Interviewer: What is the target, and where does the binder sit?

Designer: The target is a DUF5666 domain-containing protein from Burkholderiales, or possibly one domain of it. The binder, a nanobody, sits across several strands and their adjoining loops. Every complex we discuss is modeled, and every outcome is a prediction from those models, not a measurement.

Interviewer: The target sequence is: MKHPGPALILAISALVSSVAQAHDIEGVVDRIDSNARSFVIKSQTIYVDANTKYDDGMTRFEDIKVGDRLEVDVHEKSGRKVAHEIDRDD

The starting nanobody is: QVQLVESGGGLVQAGGSLRLSCAASRSIFGYPAMGWYRQAPGKQRELVADILRSGDADYADSVKGRFTIARDNAKNTAYLQMNSLKPEDTAVYYCNAFSPLLEDSDLWGQGTQVTVSS

This is the structural model for those sequences.
Amino acid sequence: MKHPGPALILAISALVSSVAQAHDIEGVVDRIDSNARSFVIKSQTIYVDANTKYDDGMTRFEDIKVGDRLEVDVHEKSGRKVAHEIDRDD
Amino acid sequence: QVQLVESGGGLVQAGGSLRLSCAASRSIFGYPAMGWYRQAPGKQRELVADILRSGDADYADSVKGRFTIARDNAKNTAYLQMNSLKPEDTAVYYCNAFSPLLEDSDLWGQGTQVTVSS
Repeated sequence: MKHPGPALILAISALVSSVAQAHDIEGVVDRIDSNARSFVIKSQTIYVDANTKYDDGMTRFEDIKVGDRLEVDVHEKSGRKVAHEIDRDD
Repeated sequence: QVQLVESGGGLVQAGGSLRLSCAASRSIFGYPAMGWYRQAPGKQRELVADILRSGDADYADSVKGRFTIARDNAKNTAYLQMNSLKPEDTAVYYCNAFSPLLEDSDLWGQGTQVTVSS
């Protein structure tokens, strides 16, 4: 018998799991702080962590440069914004 | 074990000022950010101000222009100067140290009460 099915995935749908508090921030990178592993878009500080996904030709934090236009899917950790996924916004 | 010790809270009239201090008992080298949070009764804890080791600071909209965060890296200490205080600033204020890379990403102080009377 297959697993109790995609209904379990309902738990996912339940749903608005932690990801549901995620939202996109788009804009140009104004500043980068390598020590804090953070960057700023639209006056908002965004941190990266070990789980941050990089896409569109980026593979790591160091690929981000001031002036890059990015689309960043963030979630909050203790009220600070942490990147879940970072894409180039061409 | 690193402890964060807040001081400087108290009772003040609206329009007054307070200066909070947060001293780390040991080096916080692994925590590049320090911050101040506040929690009013019945509300969730919110980030008030954040400051990086570089001195770069960020503020909640509700306190911009009234509050200033600063840090002294040699003393592992952060300060929050709170001016033009309003009754809505009444809360317990918590010091925090933060690293996005650590599993235990946050160190918290015990909190200090700030009460602003009208």

Which residues meet at the outset?

Designer: The nanobody uses its framework and all three binding loops, CDR1, CDR2 and CDR3. CDR1 lies against target Asn35 and Ala36, while CDR2 reaches from target Arg31 and Asp33 across to Tyr47 and Arg80. CDR3 meets target Arg37, Tyr47, Ser78 and Arg80. Each trial mutates the working design, meaning the best so far, and is compared with it.

Interviewer: The first trial changes binder Ser54 to Met and Phe98 to Ile. What happens?

Designer: The pair is predicted to diminish binding sharply. Ser54 in CDR2 hydrogen-bonds to target Asp33, and Phe98 in CDR3 rests against target Tyr47 and Arg80. The variant has no reliable placement, so its contacts are unknown. Losing the hydroxyl, the aromatic ring or both could be responsible.

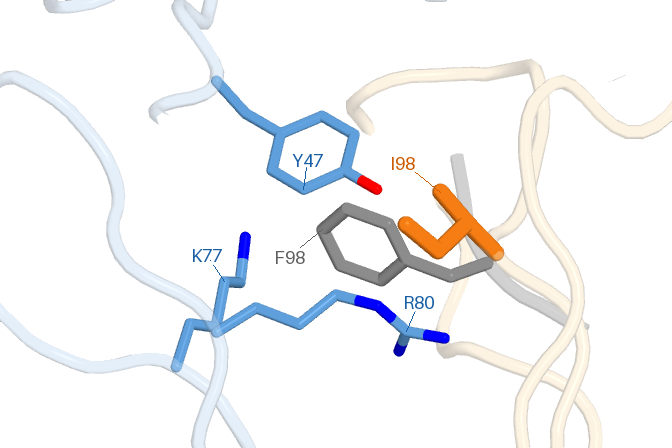
Phe98 to Ile is overlaid on the earlier pose near target Tyr47, Lys77 and Arg80, with the old side chain gray, the new one orange and target residues blue. Dashes in these pictures mark polar contacts in a single prediction; the description keeps to bonds found in a majority of the models.

Interviewer: What about Asn96 to Val with Asp106 to Glu, both in CDR3?

Designer: That is computed to be strongly unfavorable. Asn96 hydrogen-bonds to target Arg80, while Asp106 forms a salt bridge with it and a hydrogen bond with target Ser78. Valine's side chain cannot hydrogen-bond, and glutamate carries its charge farther out. Either might disturb this polar cluster, but the new arrangement is uncertain.

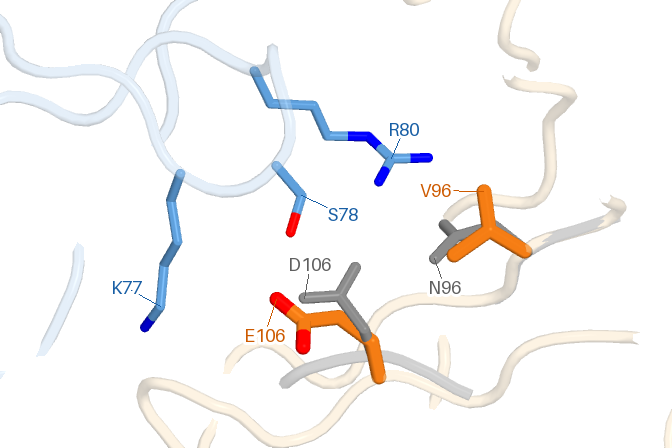
Asn96 to Val and Asp106 to Glu are overlaid on the earlier pose near target Lys77, Ser78 and Arg80.

Interviewer: And Ala33 to Val, in CDR1?

Designer: It is predicted to boost binding, and it enters the working design. Alanine only grazes target Tyr47 and Arg80, whereas valine sits against the Tyr47 ring, probably filling spare room. Binder Asp58 also gains a hydrogen bond to target Thr45, although those from binder Asp50 to target Tyr47 and binder Asp106 to target Ser78 disappear.

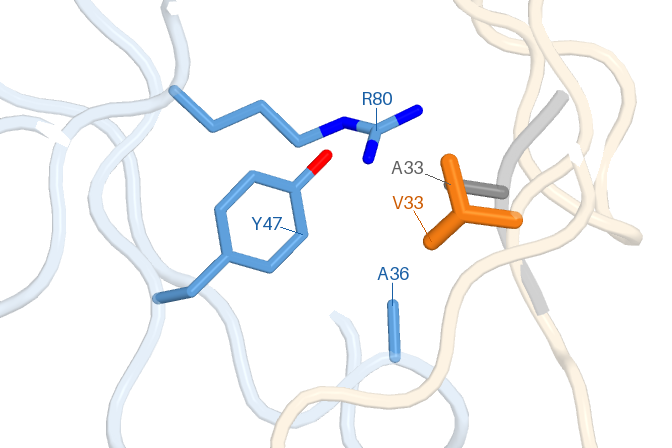
Ala33 to Val is shown with target Ala36, Tyr47 and Arg80.

Interviewer: How does Val33 to Ala fare alongside Ser105 to Glu?

Designer: The combination is predicted to destabilize the complex, so valine stays. Alanine gives up the close fit with target Tyr47, and binder Asp58 loses its bond to target Thr45, though binder Asp50 regains its bond to Tyr47. In CDR3, Ser105 only brushes target Lys77, and glutamate finds no lasting partner. The reversal is a plausible cause, but it isn't isolated here.

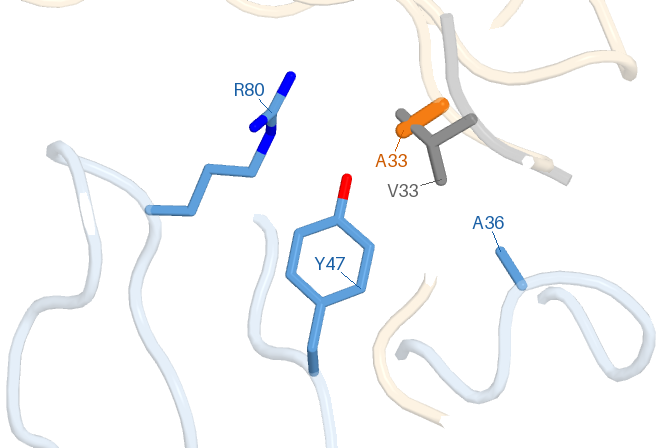
Val33 to Ala appears beside target Ala36, Tyr47 and Arg80.

Interviewer: What does Asn96 to Asp do?

Designer: Predicted binding is essentially unchanged, and the working design keeps asparagine. The hydrogen bond to target Arg80 becomes a salt bridge, binder Phe98 gains contact with target Lys77, and binder Asp106 recovers its bond to target Ser78. The cost of stripping water from a charged group may cancel those gains.

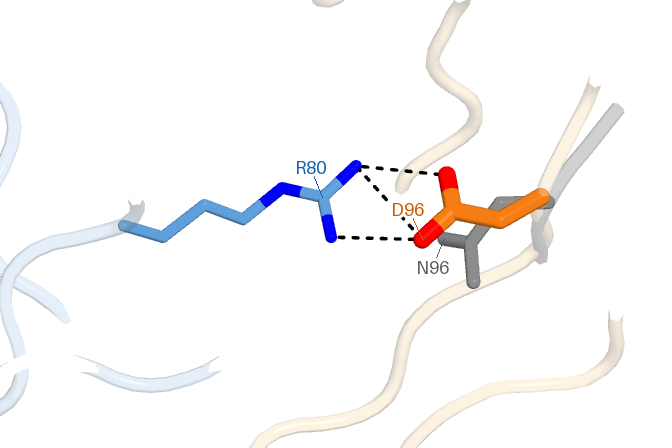
Asn96 to Asp is shown with target Arg80.

Interviewer: Next comes Asn96 to Thr with Phe98 to Leu.

Designer: Together they are predicted to destabilize the complex severely. Both original residues engage target Arg80, and Phe98 also lies against target Tyr47. Threonine has a shorter polar reach and leucine has no flat ring, but without a dependable model of the variant, this trial cannot divide the blame.

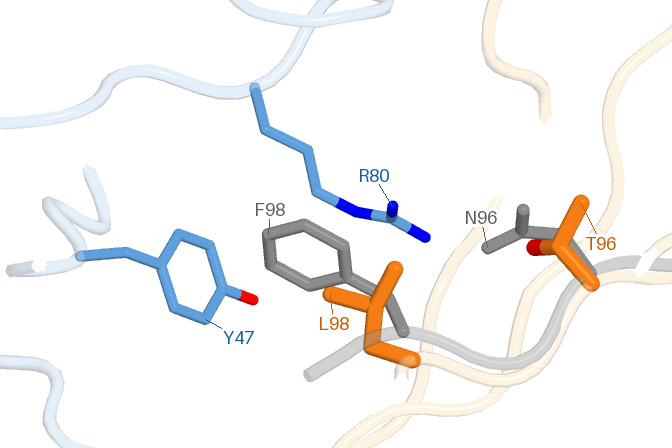
Asn96 to Thr and Phe98 to Leu are overlaid on the earlier pose near target Tyr47 and Arg80.

Interviewer: And Phe98 to Leu alone?

Designer: That is computed to be highly unfavorable too, so this mutation suffices for a large loss. No trustworthy pose emerges. Since leucine is still hydrophobic, I infer that target Tyr47 and Arg80 favor an aromatic face, which can lie against both a tyrosine ring and arginine's flat, positively charged end.

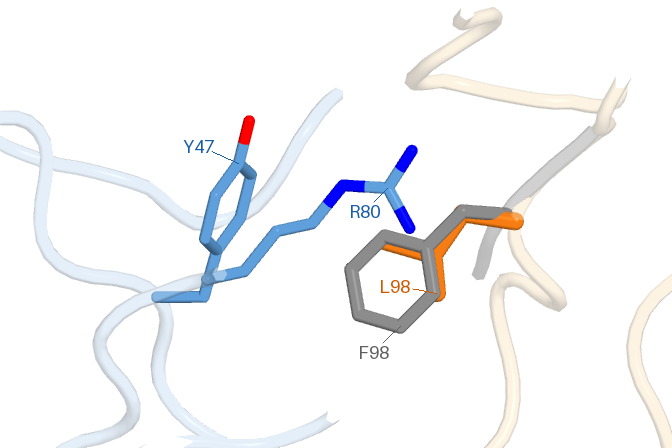
Phe98 to Leu is overlaid on the earlier pose beside target Tyr47 and Arg80.

Interviewer: What about Asp56 to Phe, in CDR2?

Designer: This mutation is predicted to stabilize the complex and is carried forward with Val33. Aspartate forms a salt bridge with target Arg31 but also sits near the negative charge of target Asp33. Phenylalanine instead lies against target Arg31 and Val40. Relieving the repulsion and covering nonpolar surface apparently outweigh the lost salt bridge.

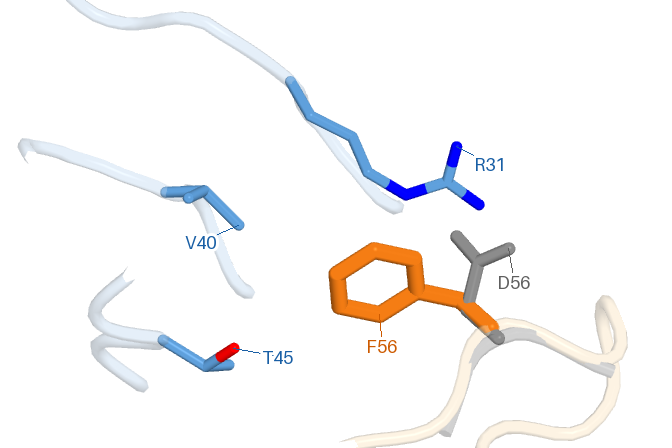
Asp56 to Phe is shown with target Arg31, Val40 and Thr45.

Interviewer: How about Val33 to Ala with Arg53 to Lys?

Designer: They are predicted to diminish binding, and neither is kept. Alanine again withdraws from target Tyr47, and binder Asp58 loses its bond to target Thr45. In CDR2, Arg53 hydrogen-bonds to target Asn35, which lysine scarcely reaches. Contacts regained elsewhere, including binder Leu52 against target Tyr47, seem not to compensate.

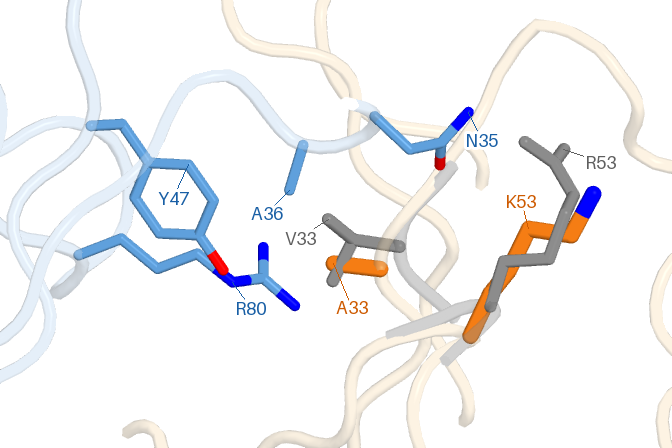
Val33 to Ala and Arg53 to Lys appear with target Asn35, Ala36, Tyr47 and Arg80.

Interviewer: What follows from Pro32 to Arg with Ser54 to Glu?

Designer: The result is computed to be very unfavorable. Pro32 in CDR1 nestles against target Asn35 and Ala36, and Ser54 now hydrogen-bonds to target Arg31 as well as Asp33. Arginine could crowd the proline's spot or loosen the loop, and glutamate could repel Asp33. Both ideas are conjecture, because the variant cannot be placed reliably.

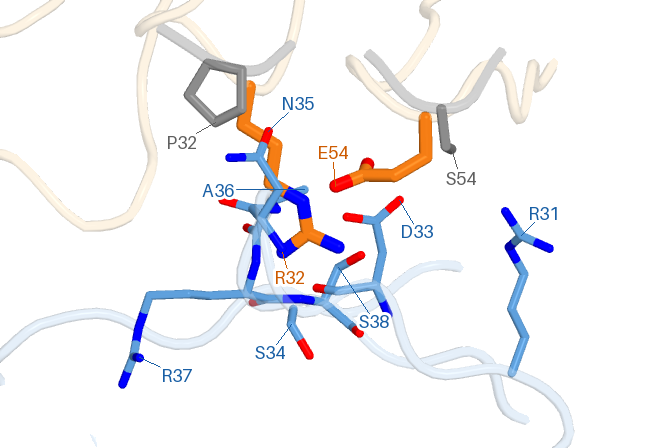
Pro32 to Arg and Ser54 to Glu are overlaid on the earlier pose near target Arg31, Asp33, Asn35 and Ala36.

Interviewer: And Arg53 to Thr?

Designer: It is computed to be about neutral, so arginine remains. Threonine's hydroxyl can serve as a polar partner, and the hydrogen bond to target Asn35 persists. That suggests this position needs neither arginine's length nor its charge.

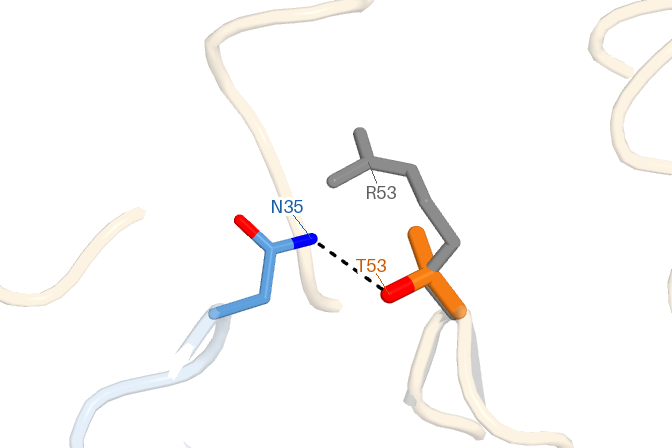
Arg53 to Thr is shown near target Asn35, with the old binder overlaid on the new pose.

Interviewer: What happens with Asn96 to Gln?

Designer: It is predicted to diminish binding greatly. Glutamine still hydrogen-bonds to target Arg80 and also reaches target Ser78, but binder Asp106 loses its salt bridge with Arg80. The extra methylene may upset the fit around that arginine, given that aspartate, which matches asparagine's length, is tolerated. The contacts alone don't explain so large a loss.

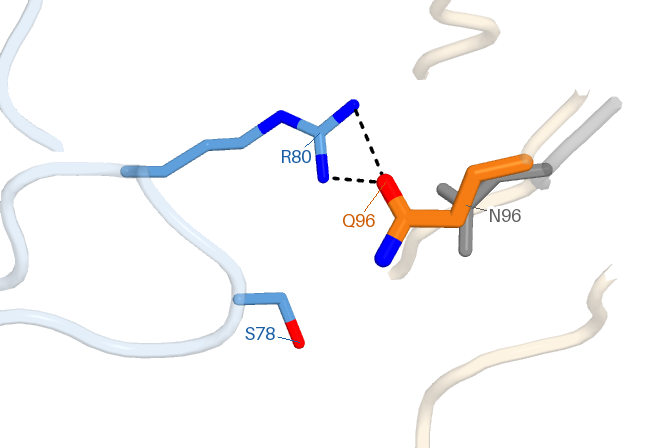
Asn96 to Gln appears with target Ser78 and Arg80.

Interviewer: Then there is Gly35 to Asp with Leu101 to Ile.

Designer: Those are predicted to destabilize the complex greatly. Gly35 in CDR1 lies at the edge of contact with target Arg80, and Leu101 in CDR3 leans on target Arg37. An acid near arginine sounds attractive, but there may be no room for it, and isoleucine's different branching could spoil the other contact. No clear pose settles the matter.

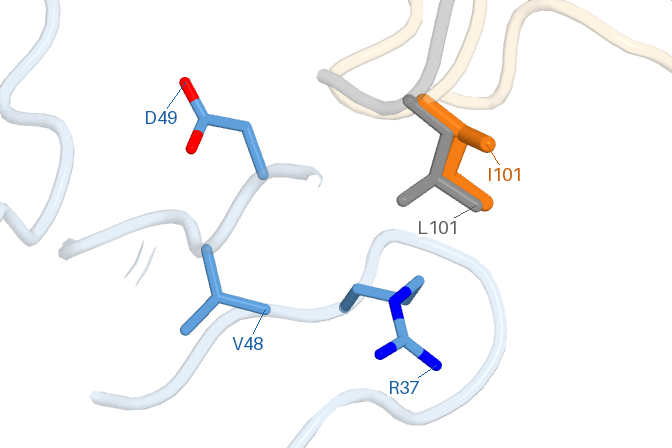
Leu101 to Ile is overlaid on the earlier pose near target Arg37, Val48 and Asp49.

Interviewer: What about Ser54 to Asp with Phe56 to Ser?

Designer: This trial is computed to be strongly unfavorable. Aspartate loses serine's hydrogen bonds to target Arg31 and Asp33 and puts a negative charge beside the latter. Ser56 makes no sustained contact where the ring covers target Arg31 and Val40. Repulsion and lost packing may both contribute.

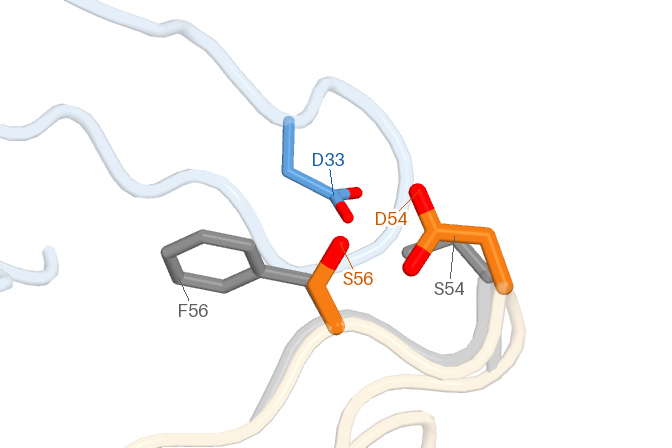
Ser54 to Asp and Phe56 to Ser are shown near target Asp33, with the old binder overlaid on the new pose.

Interviewer: And Leu52 to Met with Pro100 to Tyr?

Designer: The pair is predicted to diminish binding steeply. In CDR2, methionine keeps leucine's contacts with target Asp33 and Ala36 and adds Tyr47. In CDR3, Pro100 rests on target Tyr47, whereas tyrosine lies against target Arg37. Binder Arg53 also loses its bond to target Asn35. Losing proline's fit and rigidity could matter, though neither mutation is isolated.

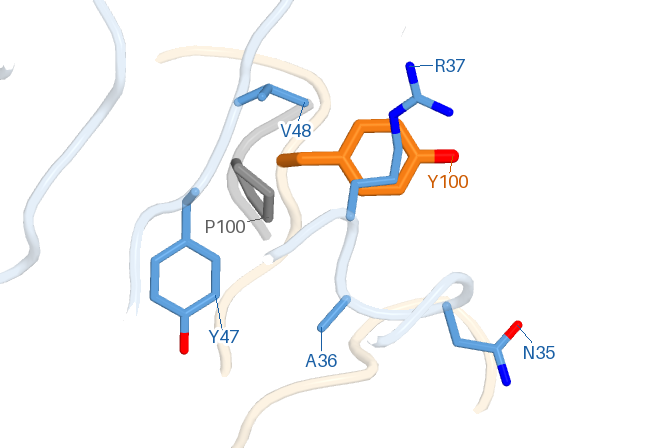
Pro100 to Tyr is shown with target Asn35, Ala36, Arg37, Tyr47 and Val48.

Interviewer: How does Phe98 to Leu fare now that the binder has Phe56?

Designer: Again it is predicted to destabilize the complex severely. With the ring that faces target Tyr47 and Arg80 removed, the binder has no convincing placement. The improvement in CDR2 apparently cannot make up for this change in CDR3.

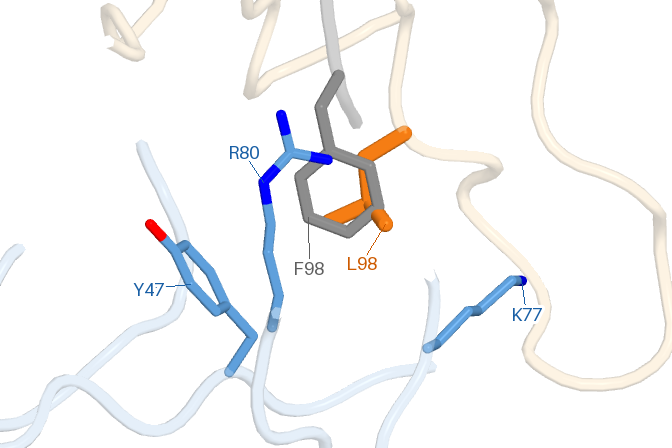
Phe98 to Leu is overlaid on the earlier pose near target Tyr47, Lys77 and Arg80.

Interviewer: What does Leu52 to Phe do?

Designer: Predicted binding stays about level, and leucine is retained. The ring keeps the contacts with target Asp33 and Ala36 and extends to Tyr47. Binder Pro100 gains contact with target Ala36, while binder Arg53 loses its bond to target Asn35. There seems to be room for a larger hydrophobic group, without a net reward.

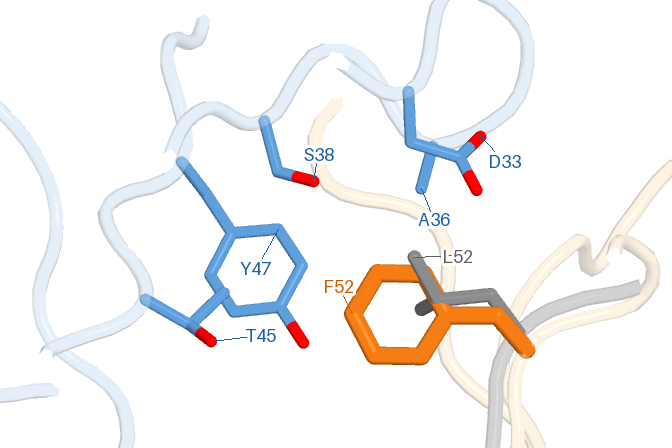
Leu52 to Phe is shown near target Asp33, Ala36 and Tyr47, with the old binder overlaid on the new pose.

Interviewer: What about Phe56 to Trp with Phe98 to Trp?

Designer: Together they are predicted to boost binding, and both join the working design. Trp56 still covers target Arg31 and Val40 and adds a hydrogen bond to target Thr45, something its ring NH can supply. Trp98 keeps target Tyr47 and Arg80 and reaches Val82. Binder Leu47, in the framework, meets target Gly79, and binder Leu52 meets target Tyr47.

Binder Arg53 loses its bond to target Asn35, and binder Asp106 its salt bridge with target Arg80. Broader packing probably outweighs these losses, but neither tryptophan can be credited alone.

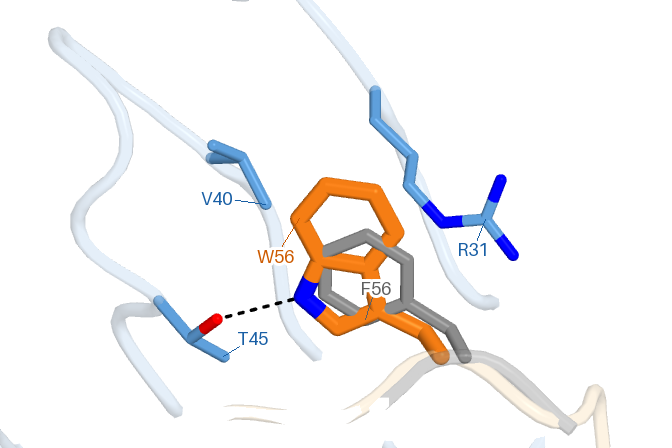
Phe56 to Trp appears with target Arg31, Val40 and Thr45.

Interviewer: And Leu52 to Thr with Trp98 to Glu?

Designer: That is computed to be highly unfavorable, and neither is kept. Leu52 lies against target Asp33, Ala36 and Tyr47, and Trp98 against target Tyr47, Arg80 and Val82. The variant's pose is unresolved, but smaller, more polar side chains probably sacrifice packing that any attraction between glutamate and Arg80 cannot replace.

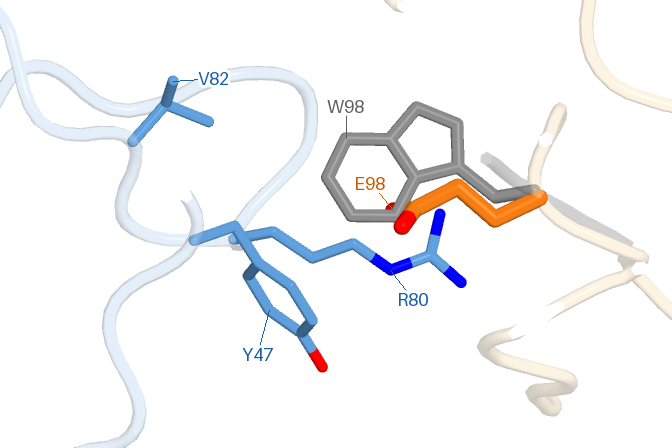
Trp98 to Glu is overlaid on the earlier pose near target Tyr47, Arg80 and Val82.

Interviewer: Which design comes out best overall?

Designer: The one carrying Ala33 to Val, Asp56 to Trp and Phe98 to Trp. It is predicted to bind far better than the starting nanobody, and its interface is modeled with confidence.

Its sequence is: QVQLVESGGGLVQAGGSLRLSCAASRSIFGYPVMGWYRQAPGKQRELVADILRSGWADYADSVKGRFTIARDNAKNTAYLQMNSLKPEDTAVYYCNAWSPLLEDSDLWGQGTQVTVSS

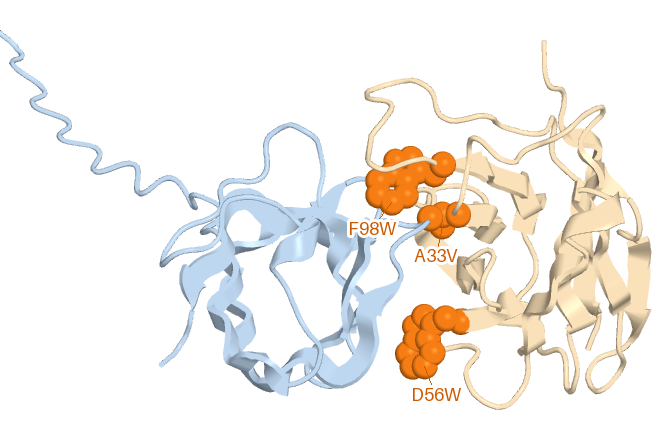
The whole final complex shows the target in pale blue and the binder in pale orange, with side chains that differ from the start as orange spheres.

Interviewer: So what does this target want from a binder?

Designer: The predictions favor aromatic side chains over two patches: binder position 98 against target Tyr47, Arg80 and Val82, and position 56 against target Arg31 and Val40. Tryptophan at both is the best combination tried. They also favor valine over alanine at 33, against target Tyr47, and accept leucine or phenylalanine at 52.

Around that packing they favor short polar groups: asparagine or aspartate at 96 facing target Arg80, and probably serine at 54 beside target Asp33. Position 53 accepts arginine or threonine. Binder Tyr37 and Asp50 also engage target Arg80, but no trial tests them.

The predictions argue most directly against leucine at 98 and glutamine at 96, and they disfavor acidic side chains near target Asp33. Keeping binder Pro32, Gly35, Ser54, Pro100 and Leu101 looks prudent, although the evidence for each comes only from paired mutations.